Designing an antibody against an archaeal SCP2 domain

A phenylalanine on a target helix is the landmark of this site, offering an antibody a broad, nonpolar ring. The target is an SCP2 domain-containing protein from Nitrososphaerota, possibly just one domain of it. All structures and binding effects here are computed, not measured.

Target sequence: MVNKSLSALRELVALASEKPLIKMRTARMVKTFQFKPSDSPPYYLQIVNGVLKVGEGEATNPVATIIATDEDLAGIIKGNVDPVQLFFAGRVKVQGSLFDAQELATILRDAAR

Starting antibody Fv: VH: QVQLQQPGTDLVKPGASVKLSCKASGYTFTSFQMHWVKQRPGQGLEWIGNIANGDEPLNQNEKFKNKATLTVDKSSSTAYMHLSSLTSEDSAVYYCAIIGPKDYYWGQGTTLTVSS VL: DIVMTQSQKFMSTSVGDRVSVTCKASQNVGNLLAWYQQKPGQSPKALIYSATKRASGVPDRFTGSGSGTDFTLTISDVQSEDLTEYFCEQLGSFPNTFGGGTKLEIK

This is the structural model for those sequences.
């Protein structure tokens, strides 16, 4: 089943491959981010040396796991909503590295422009 | 006004268990994440873990994974921390806290004494 | 775990002085750092959040600076009630960790 946030992430990754700033910011990253929508199947984003890849299911060693509804995740990925506000409202929950989740949010926002 | 109410003291025997409570008021219970912190005299502050709304604990300090279990009762707006197999190393002040966007709220702490 | 180091356990100062308390993180925590004041027998009171922003009701004489790994709490025009203990906390990576504390004492 395709969910809105997974589809948005795939679109964003395709766009990000064309953006030198995003490649530069991710050039030294080796990180996996787990997404667990509360109402849709999980998926993950791997960033390895400037290459972004989307996978379905659960990753083995994510640096952070981001938990929210599919709709809220889609809004974050598309850059339509401030993830910090959702975090303090309890609509986004983070396991693992909050700093890396925050960094990812800025990468996604910049890629969505 | 957010308030976190904790019992002031508790005295228990080694080997026993205790369940520490933290009652929240003046805040929408469903939108916060409760943190627990241990403070021993002269040894500083140690973060134990956090939990939201009766969900599984979101993050736990591995040092406490076999010592502390965090739970929430939404109907009473009360967070709990269960401490097991108590030793003198568990004697401390235990705080609950909510970390908001512009303010941090701490309970007054429960002083736990494990009798010798 | 991220180690938070407050290299000075004690600092001597006088009322009216300017004093700076430092905190160093073993890893980059961005701006995810808080400063607390704790008086004897009391719970911690947040002074600074997000490294540089004053918590509600905190006097202007308290300022936070820094990002990444090096952070400073500056108290200008020190008051007698400021002669107590200060801790930093990083919130960038779980488990959260605290500095060992710095006690401000009368010179």
């Amino acid at each position: 089943m395709v969910n809105k946030s997974l589809s948005a992430l795939r679109e964003l990754v395709a766009l990000a491959s064309e953006k030198p700033l995003i490649k530069m910011r991710t050039a030294r990253m080796v990180k996996t981010f787990q997404f667990k929508p509360s109402d849709s199947p999980p998926y993950y984003l791997q960033i390895v040396n400037g290459v972004l890849k989307v996978g379905e299911g659960e990753a083995t060693n994510p640096v952070a796991t981001i938990i929210a509804t599919d709709e809220d995740l889609a809004g974050i990925i598309k850059g339509n909503v401030d993830p910090v506000q959702l975090f303090f409202a309890g609509r986004v929950k983070v396991q693992g590295s909050l700093f890396d989740a925050q960094e990812l949010a800025t990468i996604l926002r910049d890629a969505a422009r | 006004q957010v308030q976190l109410q904790q019992p002031g003291t508790d005295l228990v025997k080694p080997g026993a268990s205790v369940k520490l409570s933290c009652k929240a008021s003046g805040y929408t219970f469903t939108s916060f994440q409760m943190h627990w912190v241990k403070q021993r005299p002269g040894q500083g502050l140690e973060w134990i873990g956090n939990i939201a709304n009766g969900d599984e604990p979101l993050n736990q300090n591995e040092k406490f994974k076999n010592k502390a279990t965090l739970t929430v009762d939404k109907s009473s707006s009360t967070a709990y921390m269960h401490l097991s197999s108590l030793t003198s190393e568990d004697s401390a002040v235990y705080y609950c806290a909510i970390i908001g966007p512009k303010d941090y709220y701490w309970g007054q702490g429960t002083t736990l004494t494990v009798s010798s | 775990d991220i180690v938070m180091t407050q290299s000075q356990k004690f600092m001597s100062t006088s009322v009216g002085d300017r004093v700076s308390v430092t905190c160093k993180a073993s890893q980059n925590v961005g701006n995810l750092l808080a400063w607390y004041q704790q008086k004897p027998g009391q719970s911690p009171k947040a002074l600074i959040y997000s490294a540089t922003k004053r918590a509600s009701g905190v006097p202007d004489r308290f300022t936070g600076s820094g990002s990444g790994t090096d952070f400073t709490l500056t108290i200008s025009d020190v008051q007698s009630e400021d002669l107590t203990e200060y801790f930093c906390e990083q919130l960038g990576s779980f488990p959260n960790t605290f500095g060992g504390g710095t006690k401000l004492e009368i010179k």

Numbering runs sequentially along each chain, not by an antibody scheme. Antibody residues are marked heavy-chain or light-chain; all others belong to the target.

The landmark, F88, starts against heavy-chain P101 in CDR-H3. CDR-H2 lies along the K93–Q95 strand, with a salt bridge from heavy-chain D55 to K93. The light chain covers G96 and the helical residues L98, F99 and Q102. Each trial mutates the working design, meaning the best so far.

Trial 1. Heavy-chain L58N replaces a leucine that rests against K93 and makes a backbone hydrogen bond to Q95, while heavy-chain P101V replaces the proline against F88. The predicted strength of binding shrinks sharply, and neither is kept. The variant has no reliable docked position. Two nonpolar contacts are altered at once, so either could be responsible.

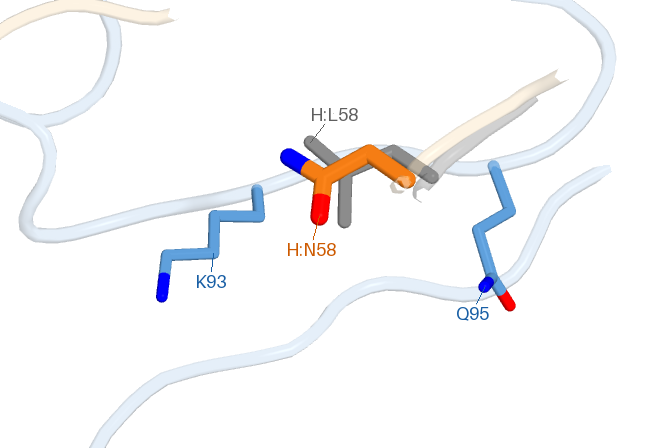
Heavy-chain L58N near K93 and Q95, overlaid on the earlier pose, with the old side chain gray, the new one orange and target residues blue. Dashes in these pictures mark polar contacts in a single prediction; the discussion ignores those that don't recur across predictions.

Trial 2. Heavy-chain T30G removes a CDR-H1 side chain with no steady target contact. Against the working design, the variant wins on predicted affinity and takes its place. The glycine only grazes G90, but light-chain S93 now meets S97, and light-chain F94 gains a backbone hydrogen bond with G96. Glycine's flexibility may let the whole antibody settle differently.

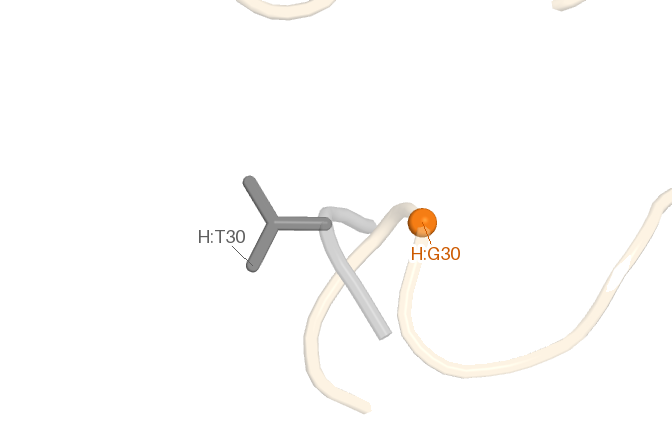
Heavy-chain T30G, with no target residue close enough to draw.

Trial 3. Heavy-chain I99P and P101W change residues that touch F88, the first only lightly. Light-chain G92L changes a glycine whose backbone hydrogen-bonds with L98 and F99. The predicted affinity declines steeply, and all three are dropped. No dependable pose emerges. Proline could distort CDR-H3, or either bulky replacement could crowd the interface.

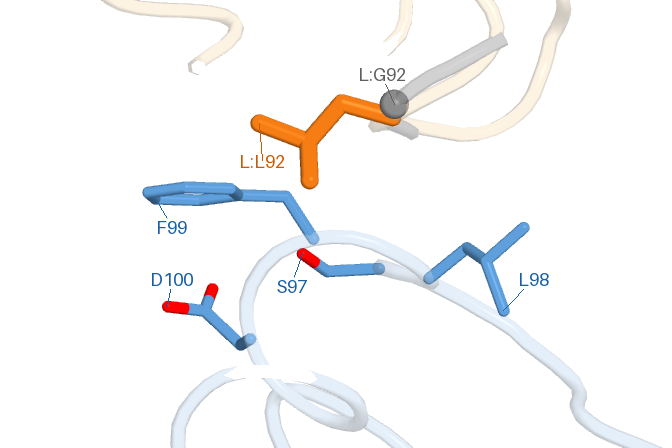
Light-chain G92L near S97, L98, F99 and D100, overlaid on the earlier pose.

Trial 4. Heavy-chain P101A shortens the residue against F88, and light-chain S93L replaces the serine against S97. Note that the pair is expected to weaken the complex greatly, so it is discarded. The binding position is uncertain. Alanine may cover too little of the ring, or leucine may fit poorly beside a small polar residue.

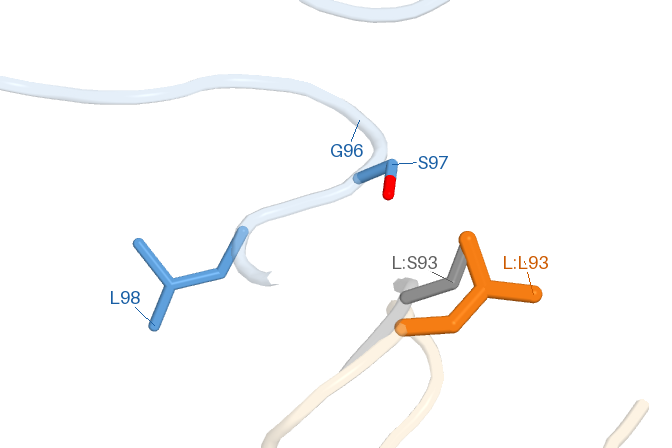
Light-chain S93L near G96, S97 and L98.

Trial 5. The heavy-chain mutations are Q33I, L58W and N59L. The glutamine brushes F87, V92 and K93, the leucine contacts K93 and Q95, and the asparagine lies against Q95 while hydrogen-bonding to the backbone of V94 and G96. I'd call this set a heavy loser for predicted binding, and it is set aside. It cannot be docked with confidence. Leucine cannot make asparagine's side-chain hydrogen bonds, one plausible cause among several.

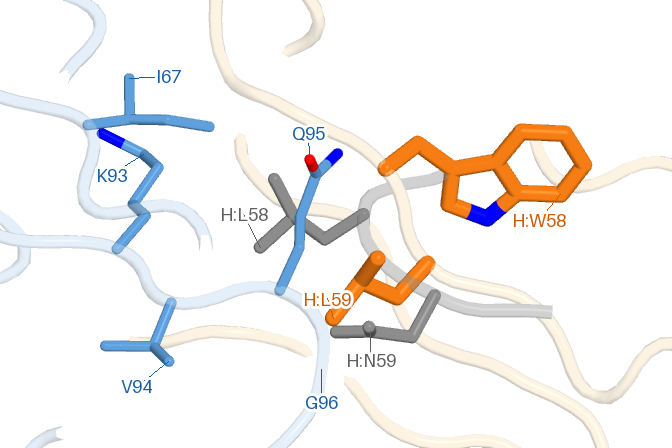
Heavy-chain N59L and L58W near I67 and K93–G96, overlaid on the earlier pose.

Trial 6. Heavy-chain L58V alone shortens the side chain against K93. When it is modeled, the complex is destabilized, and leucine stays. Valine keeps both the K93 contact and the backbone bond to Q95, so the contacts do not explain the loss.

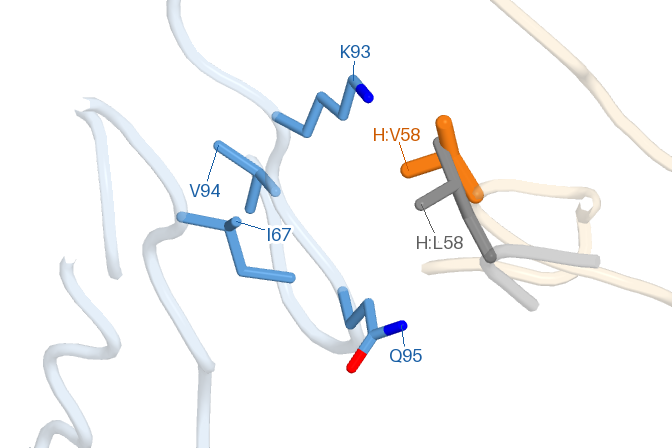
Heavy-chain L58V near I67, K93, V94 and Q95.

Trial 7. Heavy-chain F32W and light-chain G30Y enlarge residues that skim F88 and F99, respectively. Heavy-chain N59M replaces the amide bonded to V94 and G96. Predicted binding strength falls a long way, and none is retained. No trustworthy pose results. As in trial 5, that amide is lost, though the larger rings could also interfere.

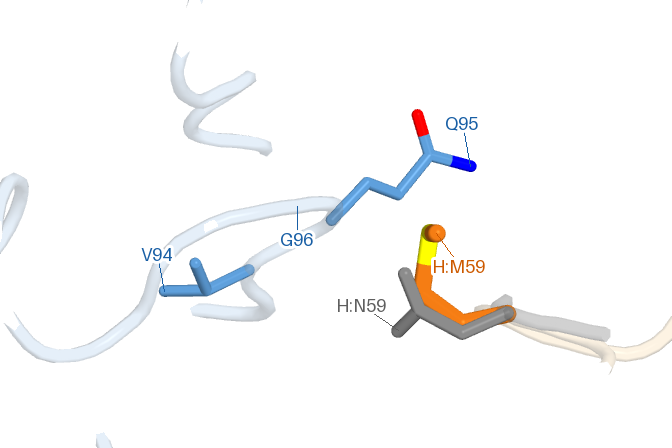
Heavy-chain N59M near V94, Q95 and G96, overlaid on the earlier pose.

Trial 8. Light-chain N28Y and G30I alter residues that touch F99, the second faintly. Light-chain F94L alters one that lies against G96 and shares a backbone hydrogen bond with it. Against the working design, the variant loses badly on predicted affinity and is dropped. Its placement is unresolved. The surface around F99 may have little room for added bulk, or the lost ring may matter.

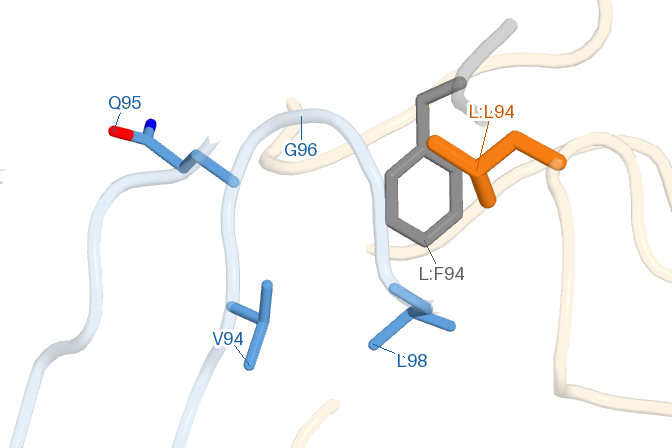
Light-chain F94L near V94, Q95, G96 and L98.

Trial 9. Heavy-chain L58D puts an acid in place of the leucine contacting K93 and Q95. Light-chain A55Q changes a CDR-L2 residue with no steady target contact. The predicted affinity improves, and both join the working design. The aspartate rests against K93 without a salt bridge, and the new glutamine makes no steady contact. Heavy-chain Q33 now lies against F87 and F88 and hydrogen-bonds to the F87 backbone, while the bonds from heavy-chain 58 to Q95 and heavy-chain N59 to G96 disappear. An acid may suit the nearby lysine, and the closer helix contact may help, but neither mutation can be credited alone.

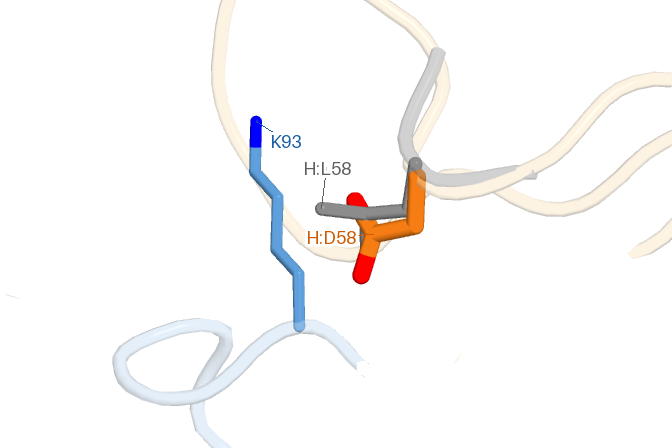
Heavy-chain L58D near K93, with the old binder overlaid on the new pose.

Trial 10. Heavy-chain N59V replaces the asparagine that bonds to V94 and lies against Q95; heavy-chain I99F enlarges a residue grazing F88. The pair is expected to weaken the complex and is not kept. Valine merely brushes V94, and the phenylalanine still only grazes F88. Heavy-chain F32 gains contact with F88, while heavy-chain Q33 trades its packing against F87 and F88 for a backbone bond with F88. Losing the amide is again a plausible cost.

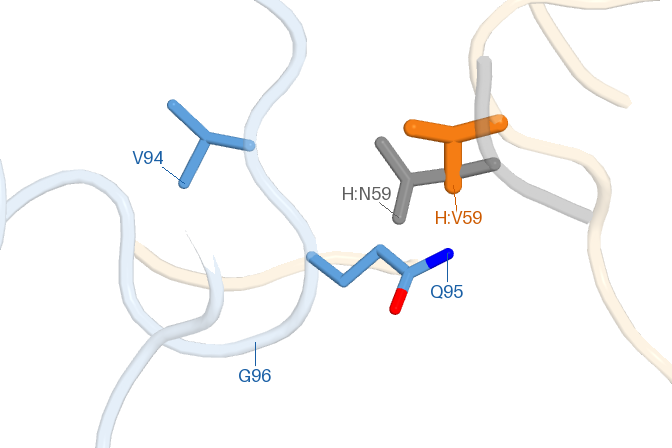
Heavy-chain N59V near V94, Q95 and G96.

Trial 11. Heavy-chain I99V and light-chain V29M change residues in light contact with F88 and F99, respectively. Light-chain N96L changes a CDR-L3 residue with no steady target contact. I'd call the combination a major loser for predicted binding, and it is discarded. With no reliable pose, contacts offer no explanation.

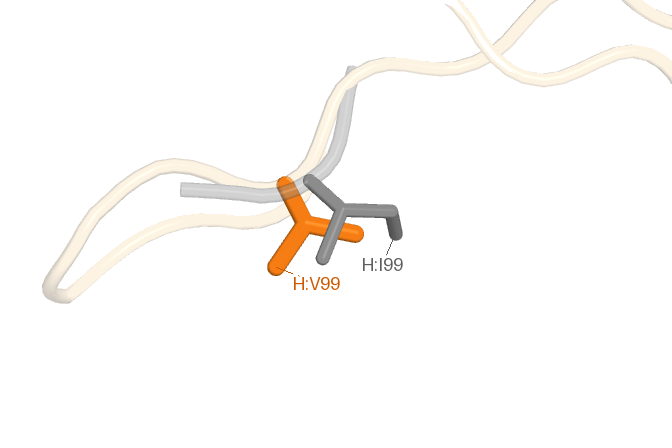
Heavy-chain I99V overlaid on the earlier pose, with no target residue close enough to draw.

Trial 12. The heavy-chain mutations are F32Y, D55N and P101R. The phenylalanine skims F88, the aspartate no longer contacts the target steadily, and the proline lies against F88. When these are modeled, the complex is stabilized, and all three are carried forward. The tyrosine still skims F88, and the asparagine makes no steady contact. The arginine forms a salt bridge with D82 and lies along V84 and F88. Its long stem and charged tip suit a nonpolar patch bordered by an acid, making it the likeliest contributor, though it is not tested alone.

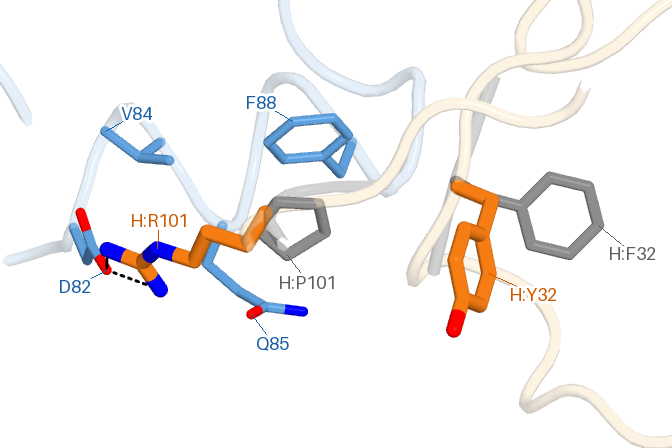
Heavy-chain P101R and F32Y near D82, V84, Q85 and F88.

Trial 13. Heavy-chain R101P returns the residue contacting D82, V84 and F88 to proline. With it come light-chain V29M, at a slight F99 contact, and light-chain N96L, at no steady contact. Predicted binding strength shrinks greatly, so the working design stands. No dependable pose is found. Proline cannot form the salt bridge, but both light-chain mutations also appeared in trial 11, so the cause is ambiguous.

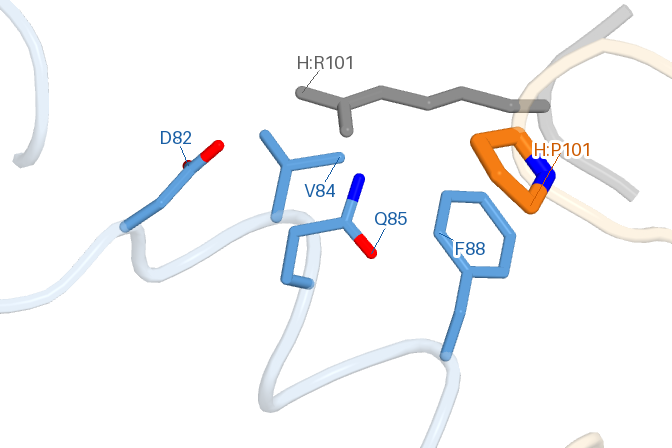
Heavy-chain R101P near D82, V84, Q85 and F88.

Trial 14. Heavy-chain S31N and Y32Q change residues that brush F88, and light-chain L91E changes one that brushes L98. Against the working design, the variant loses heavily on predicted affinity and is dropped. All three contacts remain faint, with the asparagine also reaching A89. However, heavy-chain Q33 loses its packing against F87 and F88, and heavy-chain R101 loses its salt bridge. The outgoing side chains may have supported these neighbors, and a charge beside L98 may be costly.

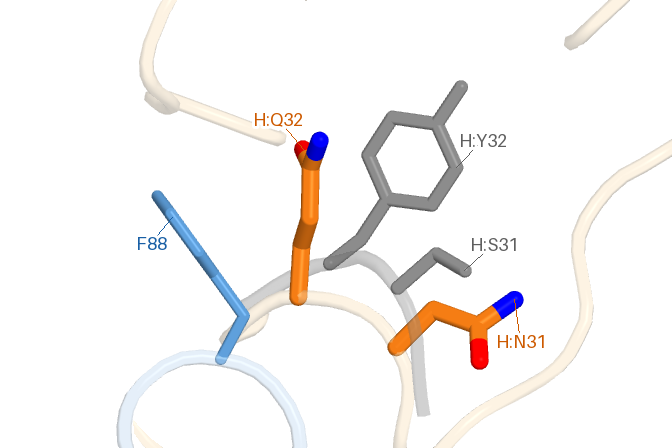
Heavy-chain S31N and Y32Q near F88.

Trial 15. Heavy-chain K102H changes a CDR-H3 residue with no steady target contact. The predicted affinity holds about steady, and lysine stays. Histidine makes no steady contact either, which probably explains the indifference.

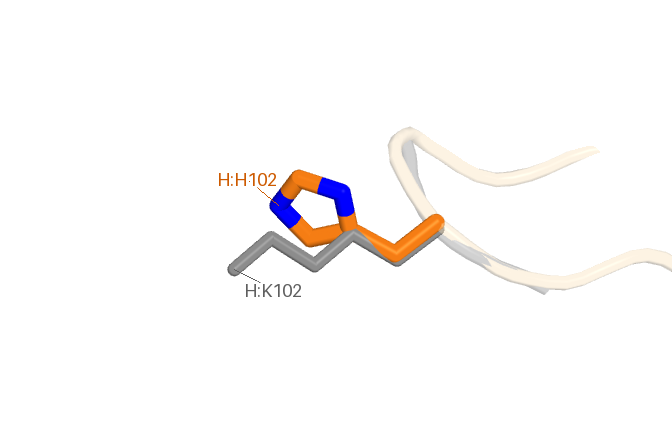
Heavy-chain K102H, with no target residue close enough to draw.

Trial 16. Light-chain N96L now comes alone, replacing an asparagine without steady target contact. It is expected to weaken the complex greatly and is not kept. Leucine also stays off the target, yet light-chain L91 now meets F88, light-chain F94 meets F87, and heavy-chain Q33 loses its packing against F88. The asparagine probably helps position the surrounding loops. Its loss might also account for trials 11 and 13.

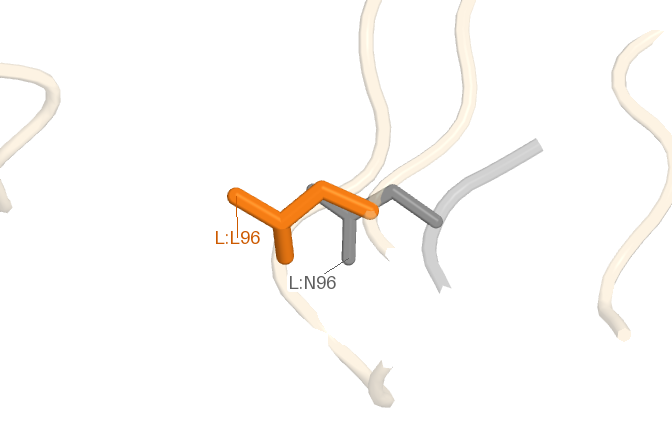
Light-chain N96L, with no target residue close enough to draw.

Trial 17. The heavy-chain mutations are G30A, A52D and R101L. The glycine now shares a backbone hydrogen bond with A89, the alanine grazes F88 and G90, and the arginine contacts D82, V84 and F88. I'd call this set a big loser for predicted binding, and it is set aside. The new alanine loses the A89 bond, the new aspartate rests against G90, and the leucine keeps only F88. Heavy-chain N59 loses contact with Q95, and light-chain F94 with L98. These losses apparently outweigh a new salt bridge between heavy-chain D58 and K93.

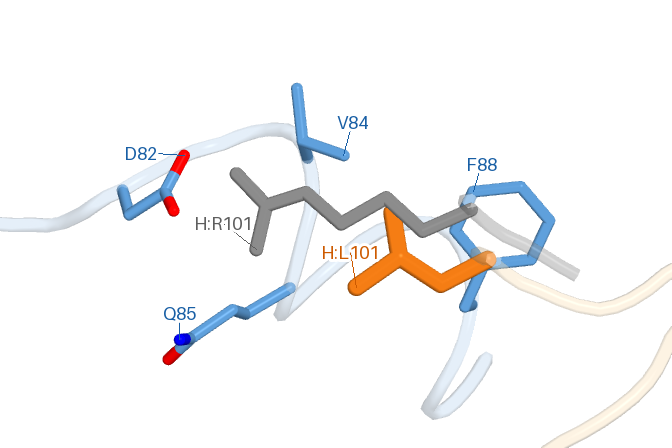
Heavy-chain R101L near D82, V84, Q85 and F88.

Trial 18. Heavy-chain G100D replaces a glycine that skims F88. When it is modeled, the complex is strongly destabilized, and glycine stays. The aspartate also skims F88, and heavy-chain D58 gains a salt bridge with K93. However, heavy-chain Q33 loses its packing against F88, light-chain S93 its hydrogen bond to G96, and light-chain F94 its contact with L98. The loop may need glycine's flexibility, or the charge may sit poorly beside the ring.

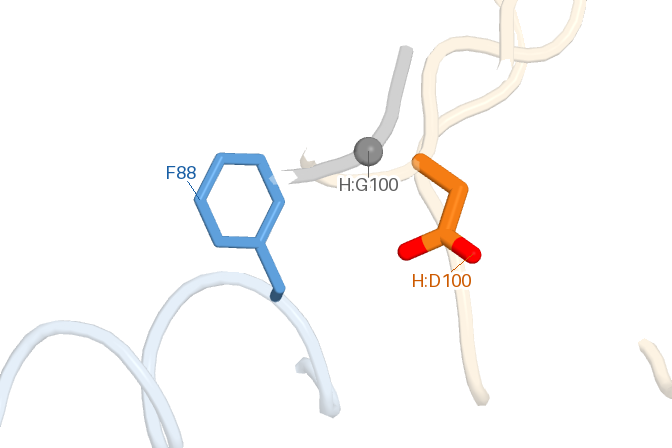
Heavy-chain G100D near F88.

The best design overall comes from trial 12 and carries heavy-chain T30G, F32Y, D55N, L58D and P101R, plus light-chain A55Q. It is predicted to bind far better than the start, with a confidently modeled interface.

Final sequence: VH: QVQLQQPGTDLVKPGASVKLSCKASGYTFGSYQMHWVKQRPGQGLEWIGNIANGNEPDNQNEKFKNKATLTVDKSSSTAYMHLSSLTSEDSAVYYCAIIGRKDYYWGQGTTLTVSS VL: DIVMTQSQKFMSTSVGDRVSVTCKASQNVGNLLAWYQQKPGQSPKALIYSATKRQSGVPDRFTGSGSGTDFTLTISDVQSEDLTEYFCEQLGSFPNTFGGGTKLEIK

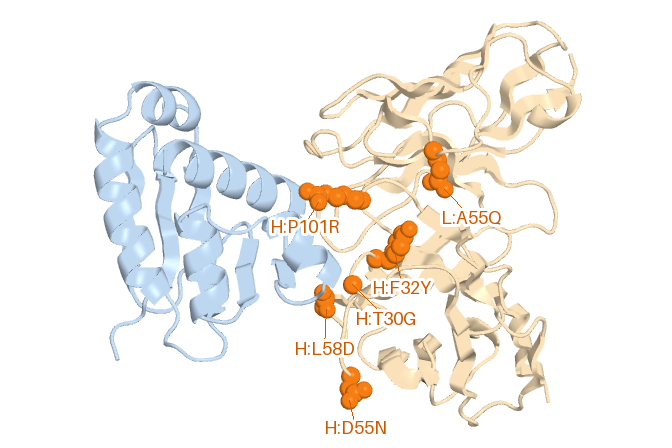
The final complex, with the target pale blue, the binder pale orange and side chains that differ from the start as orange spheres.

What does this target want? Around F88, the predictions favor a long, positive side chain at heavy-chain 101 that covers V84 and F88 and reaches D82. They also favor glutamine at heavy-chain 33, against both phenylalanines and bonded to the F87 backbone, and glycine at heavy-chain 30, bonded to A89. Along the strand, the favored design has aspartate at heavy-chain 58 beside K93 and an amide at heavy-chain 59 for the V94 backbone.

Light-chain G92, S93 and F94 supply hydrogen bonds to the backbone of G96, L98 and F99. Light-chain N28 meets F99, light-chain F94 meets L98, and the nonpolar light-chain L32 covers both, along with Q102.

The predictions argue most directly against leucine at light-chain 96, aspartate at heavy-chain 100 and, less strongly, valine at heavy-chain 58. Nonpolar replacements at heavy-chain 59 and added bulk near F99 also fare poorly, though only in combinations. Above all, the predictions favor preserving the fit across both chains, since an extra salt bridge to K93 does not appear to make up for disturbing it.